Mutations in a nanobody designed against a helix-turn-helix DNA binding domain protein from unclassified Caudoviricetes

Target: MATVTTKKNMVMLTNITEADRDVLSILALKGRLGYAIRIGRTDGMALAKARQLAEKYNWPEGMKTMKQAERFVLACHAAWKSE

Starting nanobody (both chains numbered sequentially): QVQLQESGGGLVQAGGSLRLSCAVSGSSVIGYTVDWYRQAPGKQRELVASLNFAGSTNYADSVKGRFTITRDNAKNTVYLQMNSLKPEDTAVYYCHAKRAFGNFGSGEDEYWGQGTQVTVSS

Predicted complex (target, then binder):
């Protein structure tokens, strides 16, 4: 369970769970995949990380292309925000 | 407050069908993996069917081909369609939901319903 510790002019997170880290990864990947797609480029590291998460979460669709990876990440983001 | 309410259980003859419902209130069902478990008297609770946030399903071998788990996002409800019921399917069926993703410690990660009795007579 993540612990928030407030220090002068700063909020510090401690005890972040693996599931919390996955959310942080999803947020970063959303930005990276979206940008790469807009400029017509491949971000191989973002794609590889998205594939790792898709396997972990049993995503039933393909993960070959940048747009497929973005679809997965957007689905994760929507599920997380539905809370 | 997130709550799960099962319904649809009852008494049915062997070979019959029932549809169980798990209505989710207090949050959107799309943020969860929703499972059905069952527990027969004197036995351990066992996973029957699972539907993750992405729509991927998993079933216990004993129910494959007979049971189908589905989700209706508009009704915020998960269903377990149970066909070709057998006396050995007799049990209390429980709905279980677990958050798909982390919440940074801001609340509970999983919830259980109260259970619904399914009794299959020969």
């Amino acid at each position: 369970m993540a612990t928030v510790t407030t220090k002068k002019n700063m909020v510090m997170l401690t005890n972040i769970t693996e599931a919390d880290r996955d959310v942080l990864s999803i947020l970063a990947l959303k930005g990276r995949l979206g940008y790469a797609i807009r400029i017509g480029r491949t971000d191989g590291m973002a794609l590889a990380k998205a594939r790792q998460l898709a396997e972990k979460y049993n995503w039933p669709e393909g993960m070959k292309t940048m747009k497929q990876a973005e679809r997965f990440v957007l689905a994760c983001h929507a599920a997380w925000k539905s809370e | 407050q997130v709550q799960l309410q099962e319904s649809g259980g009852g008494l049915v003859q062997a070979g019959g069908s029932l549809r169980l419902s798990c209505a989710v209130s207090g949050s959107s069902v799309i943020g969860y993996t929703v499972d059905w478990y069952r527990q027969a008297p004197g036995k351990q609770r066992e996973l029957v069917a699972s539907l993750n946030f992405a729509g991927s399903t998993n079933y216990a071998d004993s129910v494959k081909g007979r049971f189908t788990i589905t989700r209706d996002n508009a009704k915020n409800t998960v269903y377990l369609q149970m066909n070709s019921l057998k006396p050995e399917d007799t049990a209390v069926y429980y709905c279980h939901a677990k958050r798909a993703f982390g919440n940074f410690g801001s609340g509970e990660d999983e919830y259980w319903g109260q259970g619904t009795q399914v009794t299959v007579s020969s």

All structures and binding effects reported here, however plausible, were computed rather than measured.

Step 1. F101T replaced a CDR3 ring that lay against target V23, I26, Y57, C76, A79 and W80. Predicted target binding was greatly diminished, and the starting design was kept. The mutant could not be placed reliably, probably because small, polar threonine cannot cover this broad hydrophobic patch.

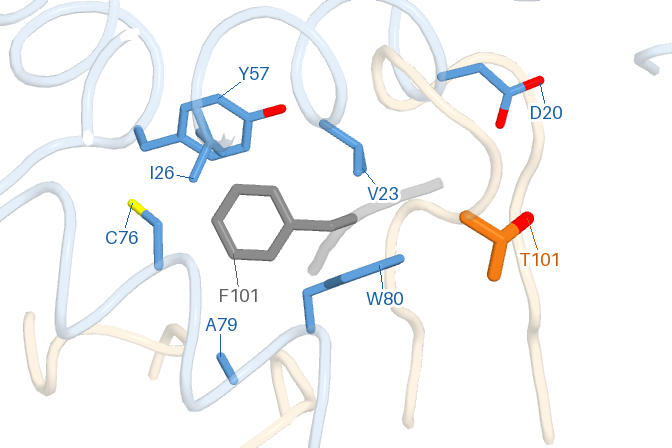
F101T overlaid on the earlier pose near target V23, I26, Y57, C76, A79 and W80, with the old side chain gray, the new one orange and target residues blue. The close-ups each come from a single predicted structure, whose polar contacts are dashed; the text follows the consensus of the predictions, so the two can differ.

Step 2. N52Y+F104H altered CDR2 and CDR3. N52 had hydrogen-bonded to the backbone of target Y57, while F104 had rested on target D20, V23 and L24 and bonded to D20 through its backbone. With both mutations made, the binder was predicted to bind far worse, and they were dropped. No dependable complex emerged; either the bulk at 52 or the polarity at 104 could have been responsible.

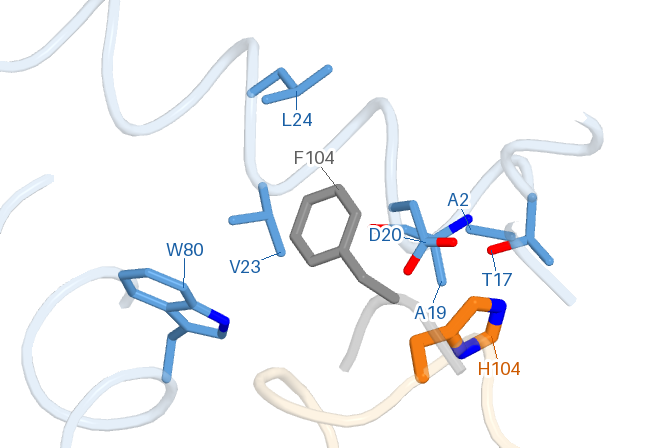
F104H overlaid on the earlier pose near target D20, V23 and L24.

Step 3. F104W enlarged the ring lying against target D20, V23 and L24. The model suggested that this left affinity far lower than before, so F104 stayed. The binding mode became uncertain. Tryptophan is also aromatic and hydrophobic, so the site appeared to select for shape as well.

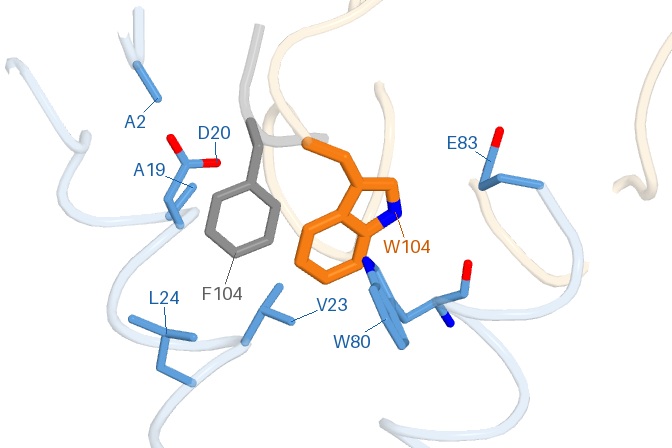
F104W overlaid on the earlier pose near target D20, V23, L24 and W80.

Step 4. I30V+F101L shortened a CDR1 side chain touching target S82 and replaced the ring on the hydrophobic patch. Predicted affinity was compromised, and neither mutation was kept. V30 only grazed target A79 and S82, while L101 held Y57, C76 and W80 but lost V23, I26 and A79. Binder F104 gained target I16, but G31 lost its backbone bond to target S82 and Y32 its packing against target E83. Leucine's smaller footprint was a likely cause, although I30V may have contributed.

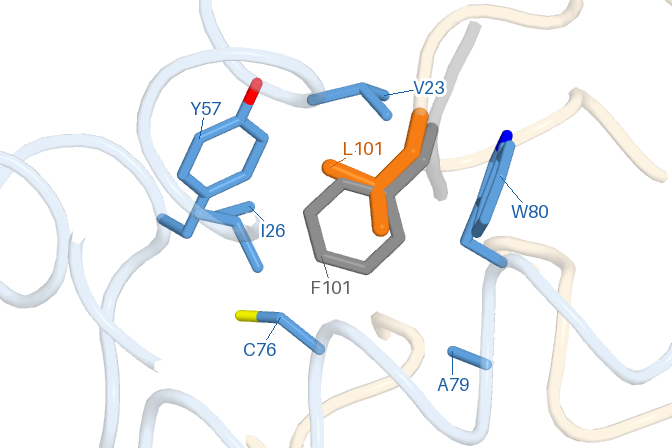
F101L with target V23, I26, Y57, C76, A79 and W80.

Step 5. N52L+F104L removed the amide bonded to the backbone of target Y57 and the ring on target D20, V23 and L24. Modelled binding was sharply diminished, and the pair was discarded. No trustworthy pose was found. Leucine offers neither a side-chain hydrogen bond nor a flat face, and either loss might have mattered.

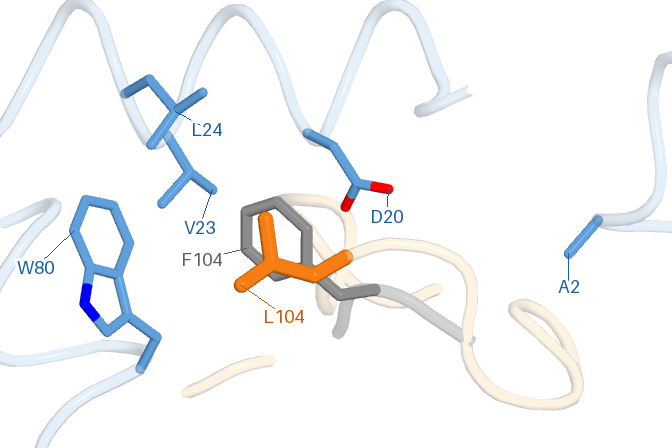
F104L with target D20, V23, L24 and W80.

Step 6. A100S added a hydroxyl to a CDR3 residue that only brushed target Y57. With this mutation the binder was predicted to bind better, and it became the best design so far. The backbones of binder S100 and F101 now hydrogen-bonded to target E83, and binder S27 bonded to the backbone of target S82. Since the new CDR3 bonds came from the main chain, serine may have helped by adjusting the loop's conformation.

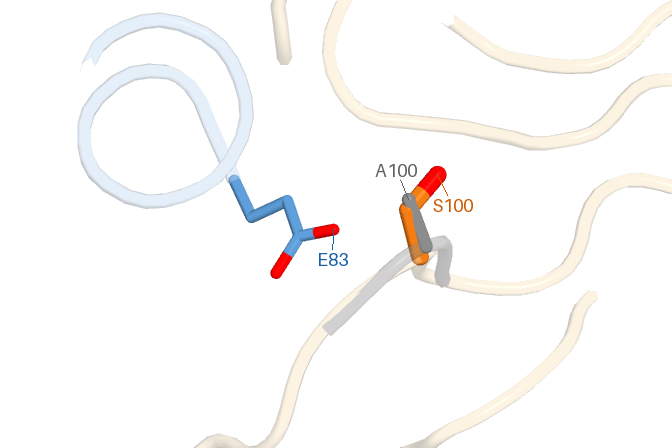
A100S with target E83.

Step 7. G102P+F104G changed two CDR3 residues. The G102 backbone had bonded to target A19 and W80; F104 had contacted target I16, D20, V23 and L24, with a backbone bond to D20. The model suggested far lower affinity than before, and both were set aside. The complex was poorly defined. Proline restricts the backbone and lacks an amide hydrogen, while glycine removes the ring altogether, so either could have disrupted the fit.

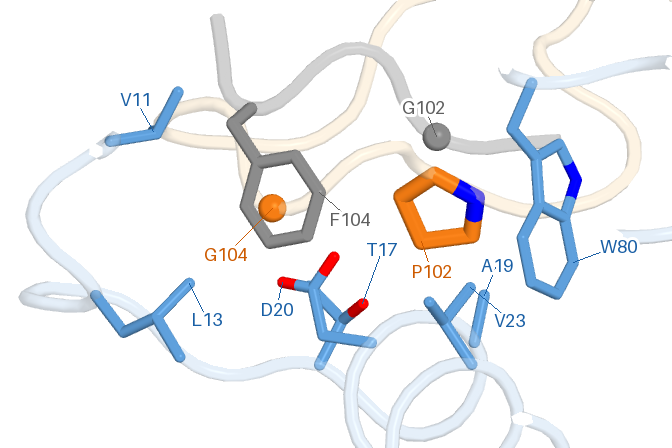
G102P+F104G with target A19, D20, V23 and W80.

Step 8. Y32R put a positive charge at a CDR1 position then in marginal contact with target E83. Predicted affinity was essentially unaltered, and Y32 was retained. R32 made similarly faint contact, and binder S27 lost its bond to the backbone of target S82. Opposite charges in proximity were evidently not enough to form a salt bridge.

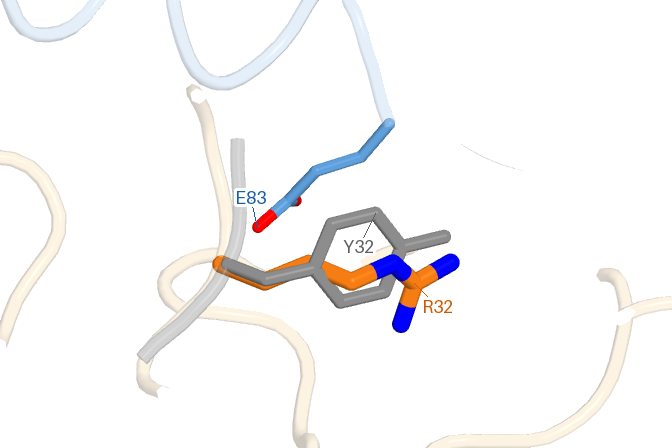
Y32R with target E83.

Step 9. S28D+G102S replaced a CDR1 serine resting against target S82 and the glycine whose backbone bonded to target A19 and W80. Computed binding was greatly diminished, and neither was adopted. The mutant had no well-supported pose. Position 102 may have had no room for a side chain, or the new aspartate may have been repelled by target E83.

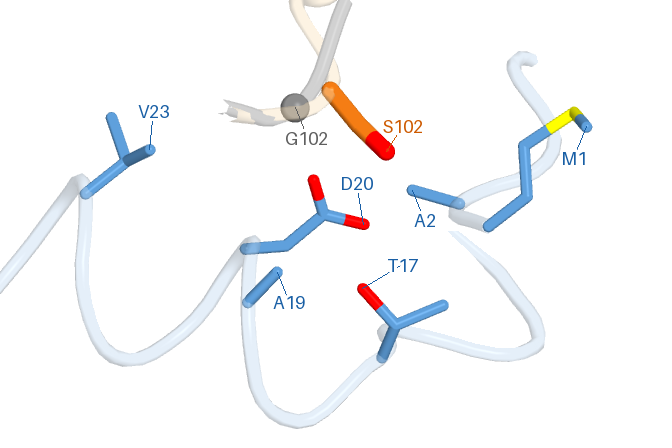
G102S with target A19, D20 and V23.

Step 10. F53L exchanged the CDR2 ring that covered target Y57, A75, C76 and A79. The binder was then expected to bind far worse, so F53 stayed. Its placement became unreliable. Leucine preserved hydrophobicity, which suggested that the ring's breadth was needed against the target's tyrosine and the small helical residues beside it.

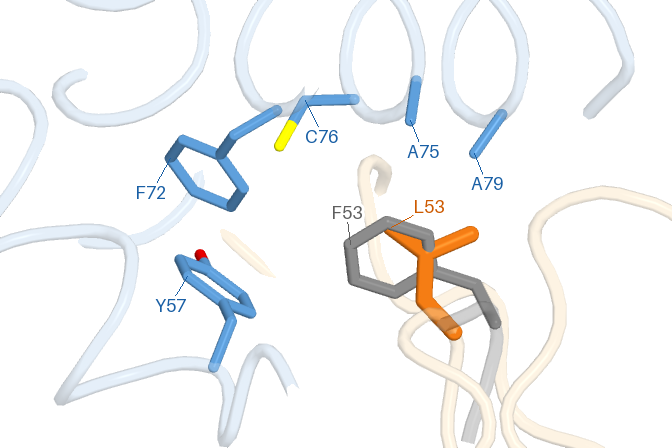
F53L overlaid on the earlier pose near target Y57, A75, C76 and A79.

Step 11. R99Y+F101Y removed a CDR3 salt bridge to target E83 and added a hydroxyl to the ring contacting target I26, Y57, C76, A79 and W80. The model suggested that affinity fell far below that of the best design so far, which was kept. No convincing complex formed. The lost charge pair, a hydroxyl forced into nonpolar surroundings, or both could explain this.

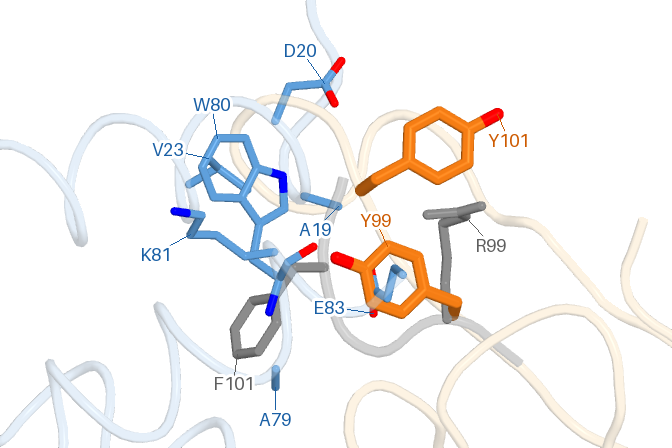
R99Y+F101Y overlaid on the earlier pose near target V23, A79, W80 and E83.

Step 12. S27L+N52Y replaced small polar residues in CDR1 and CDR2 that bonded to the backbones of target S82 and Y57, respectively. Predicted affinity was severely compromised, and the pair was rejected. The pose was again uncertain. N52Y had also been present in step 2, which cast suspicion on it without isolating its effect.

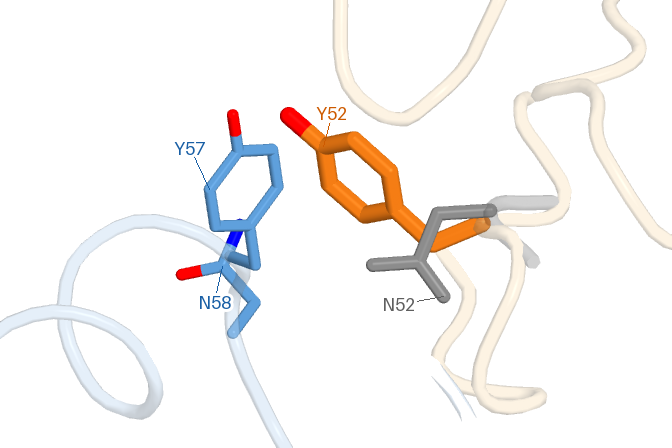
N52Y overlaid on the earlier pose near target Y57 and N58.

Step 13. F104H, now alone, replaced the ring against target I16, D20, V23 and L24. Modelled binding was greatly diminished, and F104 was retained. The mutant could not be positioned with confidence. A smaller, polar ring probably suited this largely aliphatic surface poorly, and this mutation could have sufficed to explain step 2.

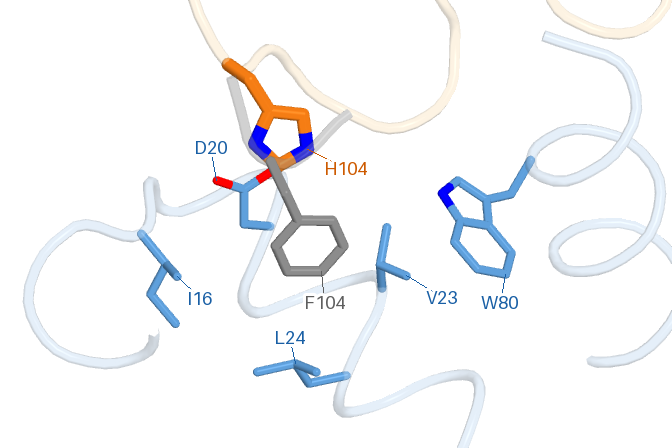
F104H overlaid on the earlier pose near target I16, D20, V23 and L24.

Step 14. I30S+N103H changed the CDR1 isoleucine against target S82 and a CDR3 asparagine whose backbone bonded to target D20. With these mutations the binder was predicted to bind better, and both joined A100S in the best design so far. S30 hydrogen-bonded to target S82, and H103 kept the backbone bond to D20. Pairing two serines was chemically reasonable, but the gain could not be assigned to either mutation.

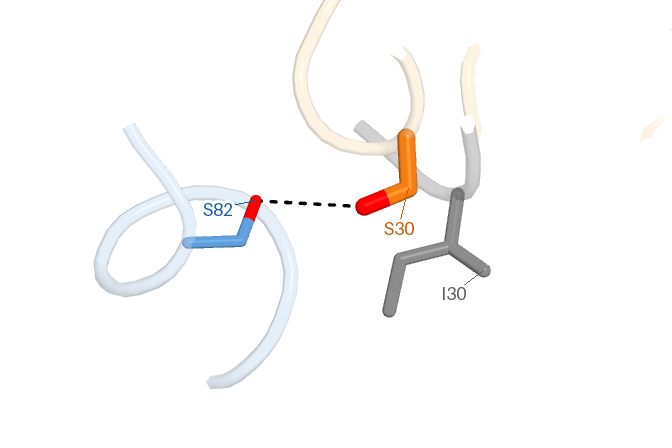
I30S with target S82.

Step 15. E108R reversed the charge of a CDR3 residue with no persistent target contact. The model suggested that affinity stayed about where it was, and the mutation was not kept. R108 found no lasting partner either, which probably explained the indifference.

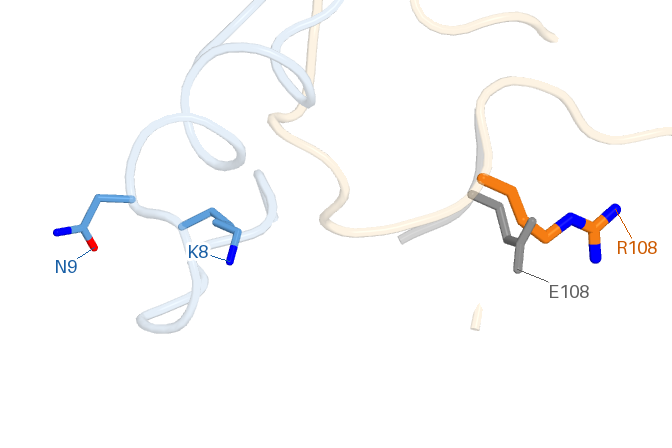
E108R with target K8 and N9.

Step 16. S30L removed the hydroxyl bonded to target S82. Predicted affinity was about unaltered, and S30 remained. L30 only skimmed target A79 and S82, while binder F53 gained contact with target W59. The hydrogen bond at position 30 therefore seemed dispensable.

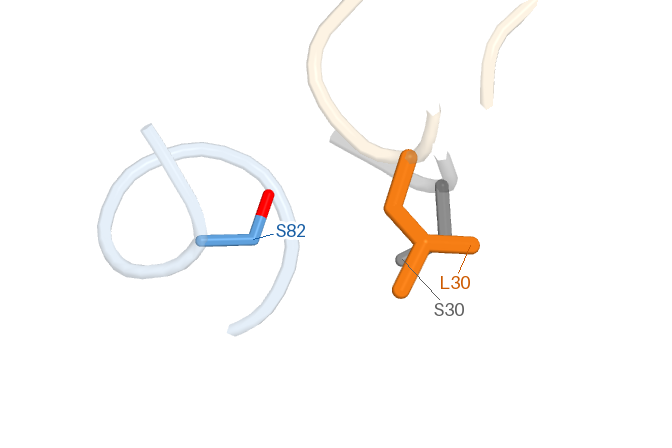
S30L with target S82.

Step 17. F53E+F104Y altered the ring on target Y57, C76 and A79 and the ring on target D20, V23 and L24. Computed binding was sharply diminished, and both were dropped. No reliable arrangement was obtained. A carboxylate on a nonpolar surface was probably costly, although the added hydroxyl at 104 could also have interfered.

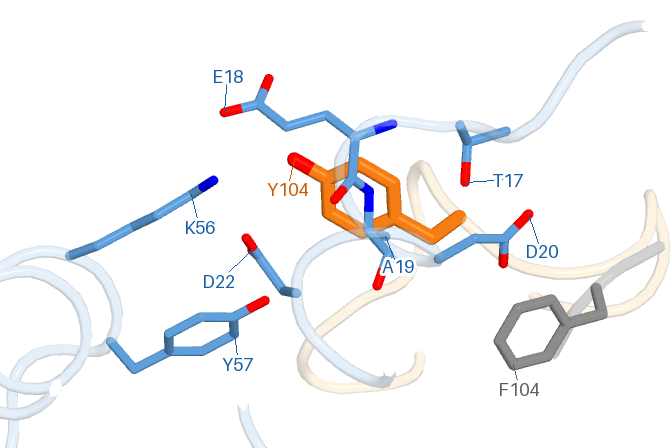
F104Y overlaid on the earlier pose near target A19, D20 and Y57.

Step 18. E108R+D109Y replaced two acidic CDR3 residues, neither in sustained contact with the target. The binder was predicted to bind better, and the pair entered the best design so far. Neither new residue made lasting contact. However, binder R99 gained a bond to the backbone of target E83, and H103 now lay against target W80 and bonded to E83, while binder S28 and S30 lost their contacts with target S82. Because E108R alone had been neutral, D109Y was implicated, alone or in combination with it. The effect was presumably indirect, perhaps through loop shape or net charge.

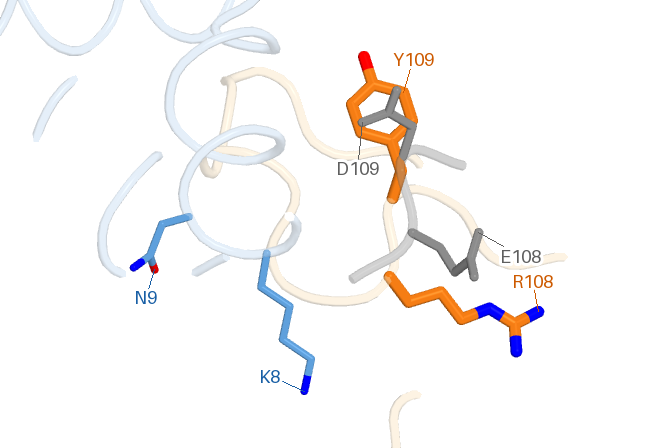
E108R+D109Y with target K8 and N9.

Step 19. F101I replaced the residue that covered target I26, Y57, C76, A79 and W80 and bonded to E83 through its backbone. The model suggested that this left affinity far lower than before, so F101 stayed. No credible pose remained. Isoleucine is hydrophobic, but its branched side chain probably could not reproduce the ring's reach and flatness.

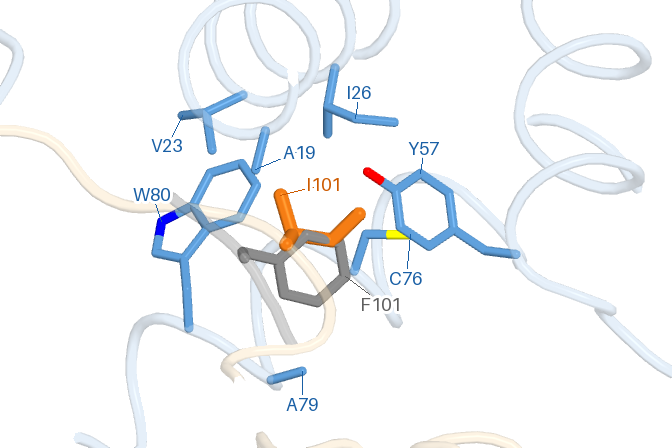
F101I overlaid on the earlier pose near target I26, Y57, C76, A79 and W80.

The best design overall came from step 18 and carried I30S+A100S+N103H+E108R+D109Y. It was predicted to bind far better than the start, with a confidently modelled interface.

Final nanobody: QVQLQESGGGLVQAGGSLRLSCAVSGSSVSGYTVDWYRQAPGKQRELVASLNFAGSTNYADSVKGRFTITRDNAKNTVYLQMNSLKPEDTAVYYCHAKRSFGHFGSGRYEYWGQGTQVTVSS

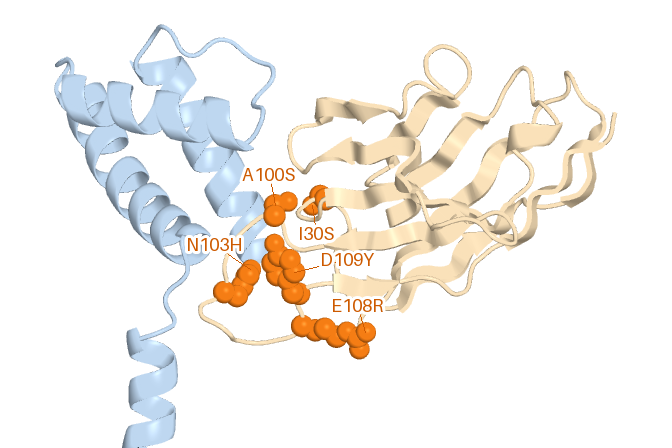
The final complex, with the target pale blue, the binder pale orange and side chains differing from the start as orange spheres.

The predictions favored three binder phenylalanines on the target's helices: F53 on Y57, A75, C76 and A79; F101 on I26, Y57, C76, A79 and W80; and F104 on D20, V23 and L24. Each had a single substitution that caused a large predicted loss, and no aliphatic, polar or larger aromatic replacement tried, alone or in a pair, matched the original.

Around this core, the predictions favored polar contacts with the target's C-terminal E83 from binder R99, H103 and the backbones of S100 and F101, together with backbone bonds from binder G102 to target W80 and from H103 and F104 to target D20. Binder S27 and N52, which bonded to the target backbone, seemed best kept small and polar, R99 positive and G102 free of a side chain, although all four were changed only in pairs. Binder positions 30, 32 and 108 were more tolerant. The predicted gains all came from mutations, mostly in CDR3, that left the three phenylalanines intact, and the changes most clearly to avoid were those that altered the size, shape or polarity of these rings.